# Nanobody replacements against a Litoreibacter glutaredoxin

The target is glutaredoxin from Litoreibacter.

Target sequence: MSDEIEEYLDNIFSEHRVVLFMNGAVQSPSDAESMMGRDVIAALKIDFHPVDLSRDPRLLAAVQKRSGWEKVAQLFIDGQFICDSYNLTPALKSKQFDKLLKSKKVPFDEAVADQFRAMNS

Starting nanobody (numbered sequentially, like the target): QVQLQESGGGLVQAGGSLRLSCAASAAASEPLLMGWYRQAPGKERAAAAAANIDGTTYAADSVKGRFTISRDNAKNTVYLQMNSLKPEDTAVYYCAAHFLDEGPSRYWGQGTQVTVSS

Here is the predicted structure of the unmutated complex.
């Protein structure tokens, strides 16, 4: 058991509404999945807090346990797992992500979301 | 309320095959993701395979090449074809559906037992 890892996650969620757990630093993601998650969320102008999972394997395990999901990057809003980076594309295409963000009053750039749908139609 | 109805579990010999199905009913929208999680005795529930609304899929490394997931959006139904089954695939398999409308909700089926004998 790692009480310090769970406490760290609790603090992160208490301080930040939107958290992206990824491999590598936000300026230099370590894999394509983390880069895609970062790029989509940043393009939508969502204010988010990145967390580098490569710093501690206990952190990856703890995040996977909370989400029940294996793949990274993982998006959390208000401490709840939303989806991984691959799910963002279908979520944008279906507008389910737009509806989620609006219902939670998370600001985002709707024009960019519309451009995304037009380019990927 | 959204209900998930699973079928297709059972007992099978190692090397055999099973096909699971799960239909979502009473949903106001199509789920973003439908799939299967499994829980072996004494283990945490973990994702086995899932299909996004656009047809793209995920499978855990432990089942890649053996399990194939497919989805019928018109019926809100997901299917898991399990081939080359191994004793370590023995678990309760839970259908799950993820919706992002009004915040993420993960709905679970009751679970179906899959037992693979040697």
């Amino acid at each position: 058991m790692s009480d310090e890892i769970e406490e760290y996650l609790d603090n992160i969620f208490s301080e930040h509404r939107v958290v992206l757990f990824m491999n590598g630093a936000v300026q230099s993601p370590s894999d394509a999945e983390s880069m895609m998650g970062r790029d989509v969320i940043a393009a939508l102008k969502i204010d988010f807090h990145p967390v580098d999972l490569s710093r501690d394997p206990r952190l990856l395990a703890a995040v996977q346990k909370r989400s029940g999901w294996e793949k990274v990057a993982q998006l959390f809003i208000d401490g709840q797992f939303i989806c991984d980076s691959y799910n963002l594309t279908p979520a944008l295409k279906s507008k389910q992500f737009d509806k989620l963000l609006k219902s939670k009053k998370v600001p985002f750039d709707e024009a960019v979301a519309d451009q995304f749908r037009a380019m990927n139609s | 309320q959204v209900q998930l109805q699973e079928s297709g579990g059972g007992l099978v010999q190692a090397g055999g095959s099973l096909r699971l199905s799960c239909a979502a009913s009473a949903a106001a929208s199509e789920p973003l993701l439908m799939g299967w999680y499994r829980q072996a005795p004494g283990k945490e529930r973990a994702a086995a395979a899932a299909a996004n609304i656009d047809g793209t899929t995920y499978a855990a490394d432990s089942v890649k090449g053996r399990f194939t997931i497919s989805r019928d959006n018109a019926k809100n139904t997901v299917y898991l074809q399990m081939n080359s089954l191994k004793p370590e695939d023995t678990a309760v398999y839970y259908c799950a559906a993820h919706f992002l409308d009004e915040g993420p909700s993960r709905y679970w089926g009751q679970g179906t037992q899959v037992t693979v004998s040697s």

All structures and binding effects here are computed rather than measured, and may be mistaken.

## D54W

The first mutant puts a large aromatic ring in place of the binder's D54 in CDR2, which has no assignable contacts because the starting design docks unreliably. The replacement is predicted to be deleterious. Docking stays uncertain, leaving no structural explanation.

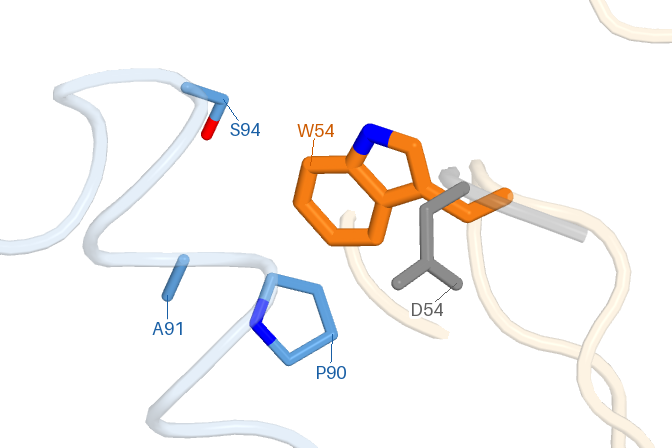
D54W near target P90, A91 and S94, with the old side chain gray, the new one orange and target residues blue. The close-ups each come from a single predicted structure, whose polar contacts are dashed; only those that persist from model to model count as bonds in the text.

## L32M

The binder's L32 in CDR1, also without known partners, becomes methionine. The effect is predicted to be neutral, and the starting design stays. A more flexible hydrophobic chain does not settle the binding mode.

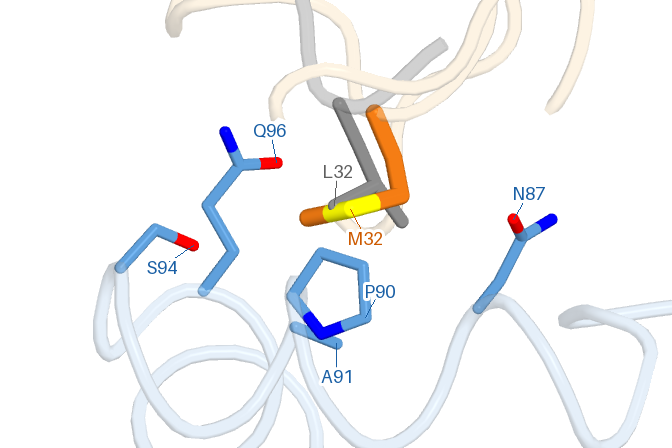
L32M with target N87, P90, A91, S94 and Q96.

## A28I, I53S and H98F

This mutant enlarges A28 in CDR1, makes I53 in CDR2 small and polar, and turns H98 in CDR3 into phenylalanine. None has established contacts. The combination is computed to be unfavorable, and no dependable interface emerges to show why.

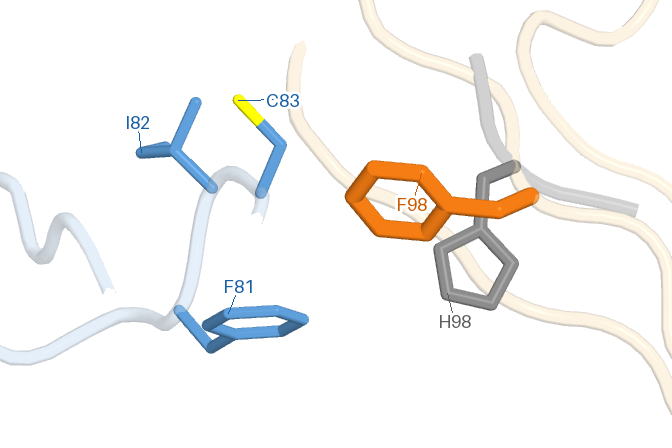
H98F with target F81, I82 and C83.

## Y58R, L100R and G103Q

Arginines replace the binder's Y58 in CDR2 and L100 in CDR3, and glutamine replaces G103, all without defined partners. Together they are predicted to be deleterious. Trading nonpolar surface for charge may hurt, but the placement is too uncertain to tell.

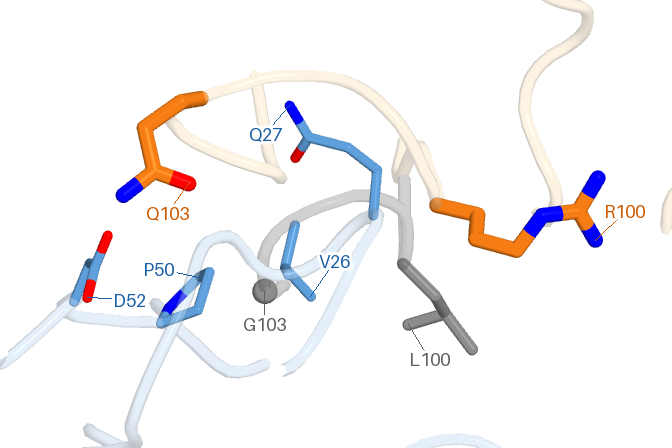
L100R and G103Q with target V26, Q27, P50 and D52, the old binder laid onto the new pose.

## L32R

The binder's still unplaced L32 takes on a positive charge. This is computed to be unfavorable, and docking remains unresolved. Since methionine is tolerated, the position may prefer a nonpolar side chain.

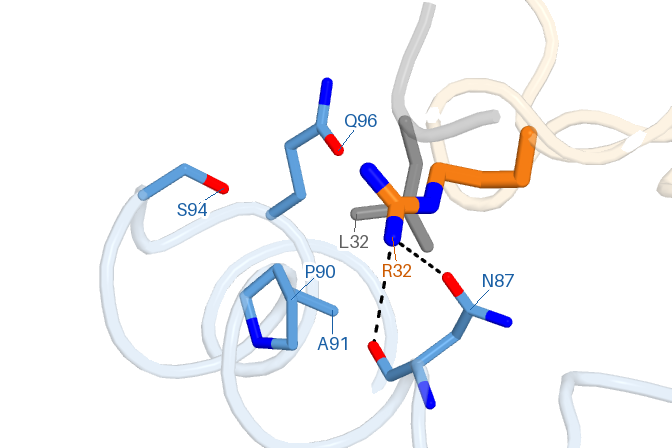
L32R with target N87, P90, A91, S94 and Q96.

## L32I, Y58G and E102L

Here the binder's L32 becomes its isomer, Y58 loses its side chain, and E102 in CDR3 turns hydrophobic. Their original contacts are unknown. The set is predicted to be deleterious, with no trustworthy complex to apportion the blame.

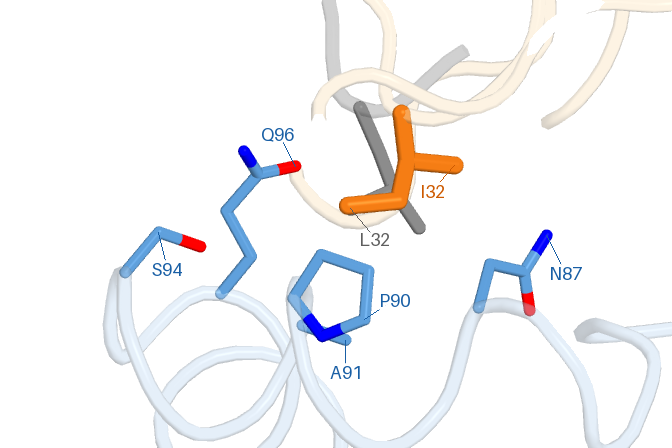
L32I with target N87, P90, A91, S94 and Q96.

## P31S, L32D and L100R

CDR1 gives up the rigid P31 and gains an acid at 32, while CDR3 receives arginine at 100, again without a contact map to start from. The mutant is computed to be unfavorable. It too docks ambiguously, so any cost of charging the leucine positions is conjecture.

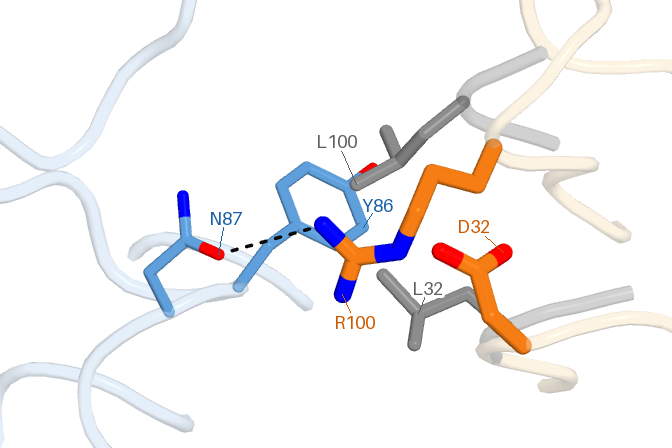
L100R and L32D with target Y86 and N87, the old binder laid onto the new pose.

## E30N, L100F and R106D

This mutant neutralizes E30 in CDR1, makes the binder's L100 aromatic and reverses the charge of R106 in CDR3. None has a known partner yet. A deleterious effect is predicted, and the uncertain structure offers no reason.

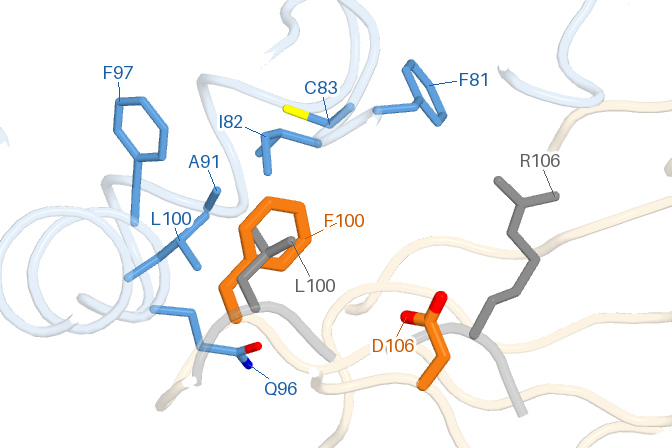
L100F and R106D with target F81, I82, C83, A91, Q96, F97 and L100.

## L32I

Isoleucine now replaces the binder's unplaced L32 with nothing else changed. The replacement is predicted to be beneficial, and this mutant becomes the working design.

A credible binding mode appears, with I32 grazing target N87 and Q96. Such light contact hardly explains the gain. Isoleucine branches closer to the backbone than leucine and may hold CDR1 in a more suitable shape. The earlier loss with L32I therefore seems to come from Y58G, E102L or both.

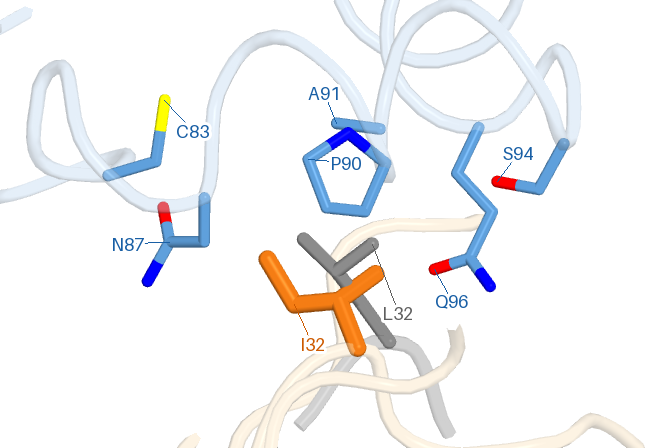
L32I with target C83, N87, P90, A91, S94 and Q96.

## N52V

The binder's N52 in CDR2, which rests against target P90, becomes valine. The result is computed to be strongly unfavorable, and the defined binding mode disappears. A hydrophobic residue might seem to suit a proline neighbor, but valine cannot make the amide's hydrogen bonds, and its branching may strain the loop.

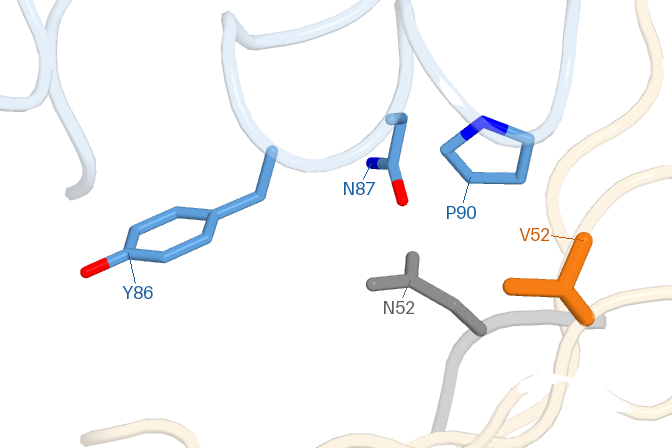
N52V with target Y86, N87 and P90.

## D101P, G103S and R106P

All of these lie in CDR3. The binder's D101 brushes target Q96, K99 and L100, G103 lightly meets that same leucine, and R106 hydrogen-bonds to the backbone of target S67 and G68. The mutant is predicted to be strongly deleterious, and no longer docks reliably. Adding prolines and removing a glycine could distort the loop, and proline cannot supply the arginine's hydrogen bonds, but these effects are inseparable here.

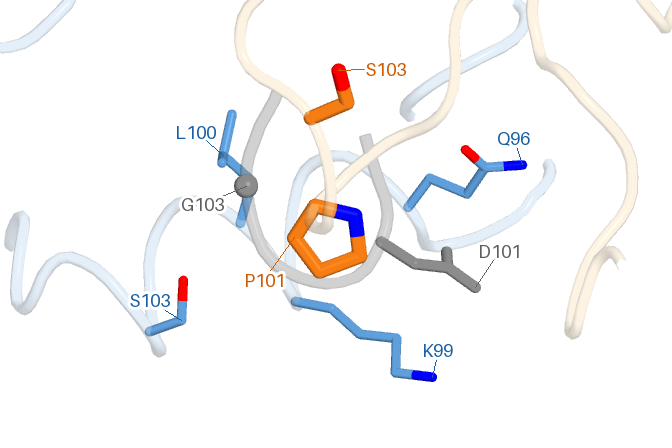
D101P and G103S with target Q96, K99, L100 and S103, the mutant laid onto the earlier design's pose.

## I32L, Y58G and L100F

The binder's I32, just reaching target N87 and Q96, reverts to leucine. Y58, which lies against target W69 and K71 and hydrogen-bonds to E70, becomes glycine, and the binder's L100, against target I82, becomes phenylalanine. The computed effect is strongly unfavorable, with docking uncertain again. The reversion alone could account for that, though losing the tyrosine ring or crowding target I82 may contribute.

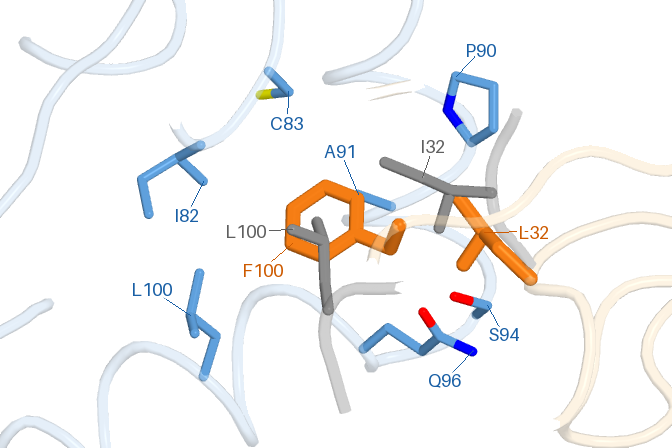
L100F and I32L with target I82, C83, P90, A91, S94, Q96 and L100.

## T56R

The binder's T56 in CDR2 makes no persistent contact with the target. Replacing it with arginine is predicted to be strongly beneficial, and R56 joins I32 in the working design.

The new side chain lies against target Y86. Arginine probably spans a gap that threonine cannot, and its flat, charged guanidinium group suits an aromatic face, perhaps through a cation–π interaction.

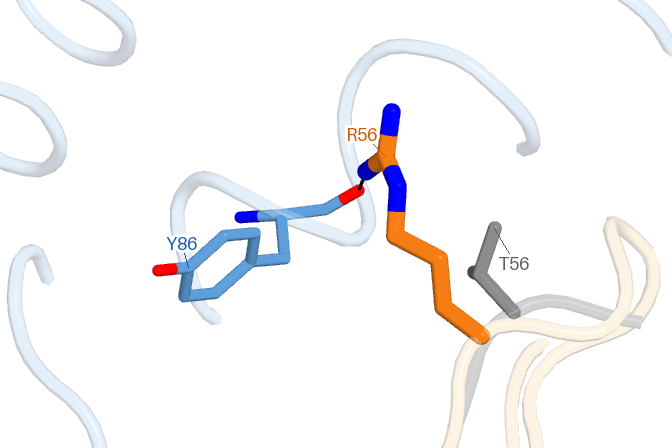
T56R with target Y86.

## R106K

Lysine replaces the binder's R106, which hydrogen-bonds to the backbone of target S67. Although it keeps the charge, the replacement is computed to be strongly unfavorable. K106 makes the same backbone bond, so the contacts do not explain the loss. Arginine's broader, planar head may matter in a way that charge alone does not capture.

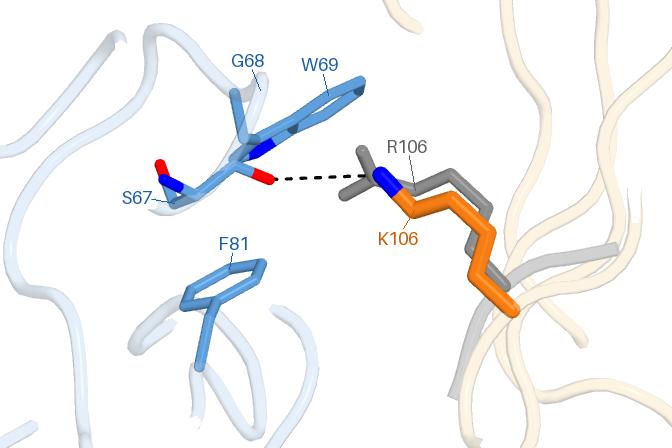
R106K with target S67, G68, W69 and F81.

## L33F, A50V and F99S

The binder's L33 in CDR1 and A50 in CDR2 both sit against target W69, and both grow larger. F99 in CDR3, which skims target Q96, shrinks to serine. This combination is predicted to be deleterious.

V50 stays against W69 and S99 still skims Q96, but F33 only grazes W69 and N87, and the binder's D101 loses its packing with Q96. Extra bulk around the tryptophan may shift the interface, although no replacement is tested alone.

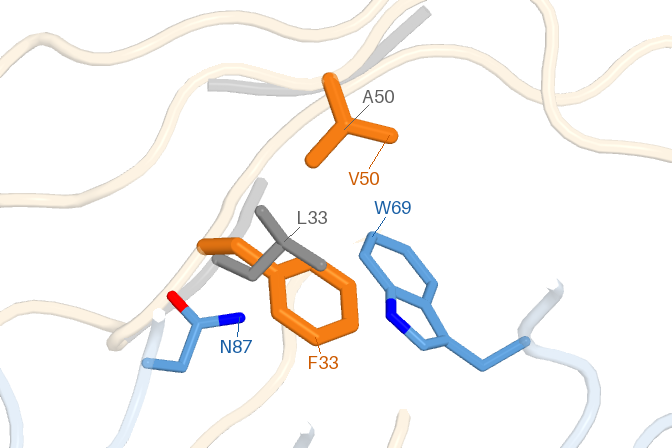
L33F and A50V with target W69 and N87.

## H98Y

The binder's H98 leans on target F81 and hydrogen-bonds to the backbone of I82, in a strand. Tyrosine here is computed to be unfavorable. Y98 nevertheless packs against both residues and hydrogen-bonds to both backbones. The contacts leave the loss unexplained, and show that a richer set of them need not improve a prediction.

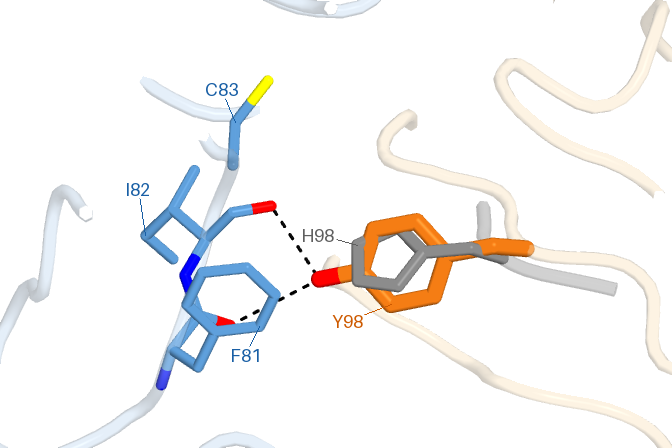
H98Y with target F81, I82 and C83.

## I53S, H98Y and F99Q

The same replacement of the binder's H98, beside target F81 and I82, now comes with serine for I53, which rests on target P90, and glutamine for F99, at the fringe of target Q96. The trio is predicted to be beneficial and is carried into the working design.

Y98 keeps the histidine's contacts, Q99 still grazes Q96, and S53 largely withdraws from P90. Meanwhile the binder's I32 and N52 gain packing against that proline, so a smaller residue at 53 may let them settle closer. Since H98Y alone is unfavorable, the predicted gain seems to need one or both of its companions.

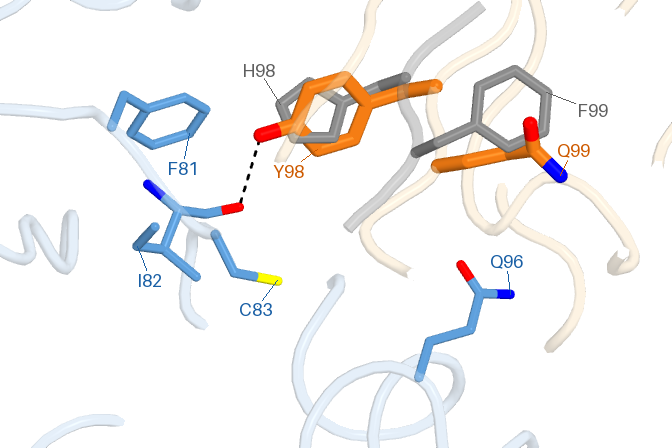
H98Y and F99Q with target F81, I82, C83 and Q96.

## I32H

The binder's I32, now nestled against target P90 and A91, becomes histidine. A strongly deleterious effect is predicted, and the docking loses its definition. A polar, flat ring probably fits this small nonpolar patch poorly. Leucine and methionine also fall short of isoleucine, suggesting that shape matters along with hydrophobicity.

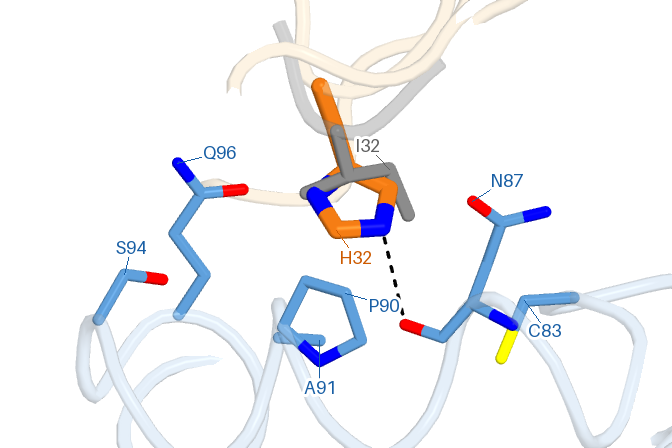
I32H with target C83, N87, P90, A91, S94 and Q96.

## What this target wants from a binder

The best design carries L32I, I53S, T56R, H98Y and F99Q. It is predicted to bind far better than the start, through a confidently modelled interface.

Final sequence: QVQLQESGGGLVQAGGSLRLSCAASAAASEPILMGWYRQAPGKERAAAAAANSDGRTYAADSVKGRFTISRDNAKNTVYLQMNSLKPEDTAVYYCAAYQLDEGPSRYWGQGTQVTVSS

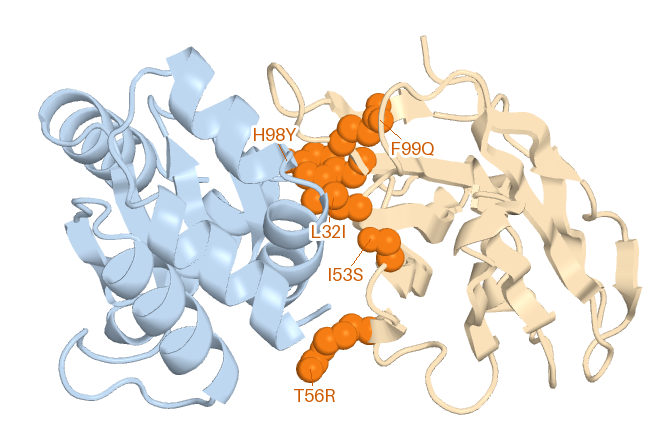
The whole final complex, with the target pale blue, the binder pale orange and side chains that differ from the start as orange spheres.

The predictions favor isoleucine at binder position 32, against target P90 and A91, and arginine at 56, against target Y86. These are the gains traced to single replacements. They also favor keeping asparagine at 52, which in the final model hydrogen-bonds to target N87, and arginine at 106, directed at the backbone of target S67. S53, Y98 and Q99 are supported only as a group, with Y98 engaging target F81 and I82.

The remaining contacts are less directly tested. The binder's L33, A47, A50 and Y58 form a largely nonpolar cradle for target W69. Its L100 fits against target I82, Q96 and F97, and P104 against Q80 and I82, while S29, E30 and D101 gather around target Q96. Binder D54 and framework E44 form salt bridges with target K93 and K65, respectively, and framework Y37 hydrogen-bonds to the backbone of target G68.

The predictions argue against charged residues or histidine at binder position 32, valine at 52, tryptophan at 54, lysine at 106, and tyrosine at 98 on its own. More tentatively, since the evidence comes from combined replacements, they discourage losing Y58 or L100, adding prolines to CDR3, and crowding target W69.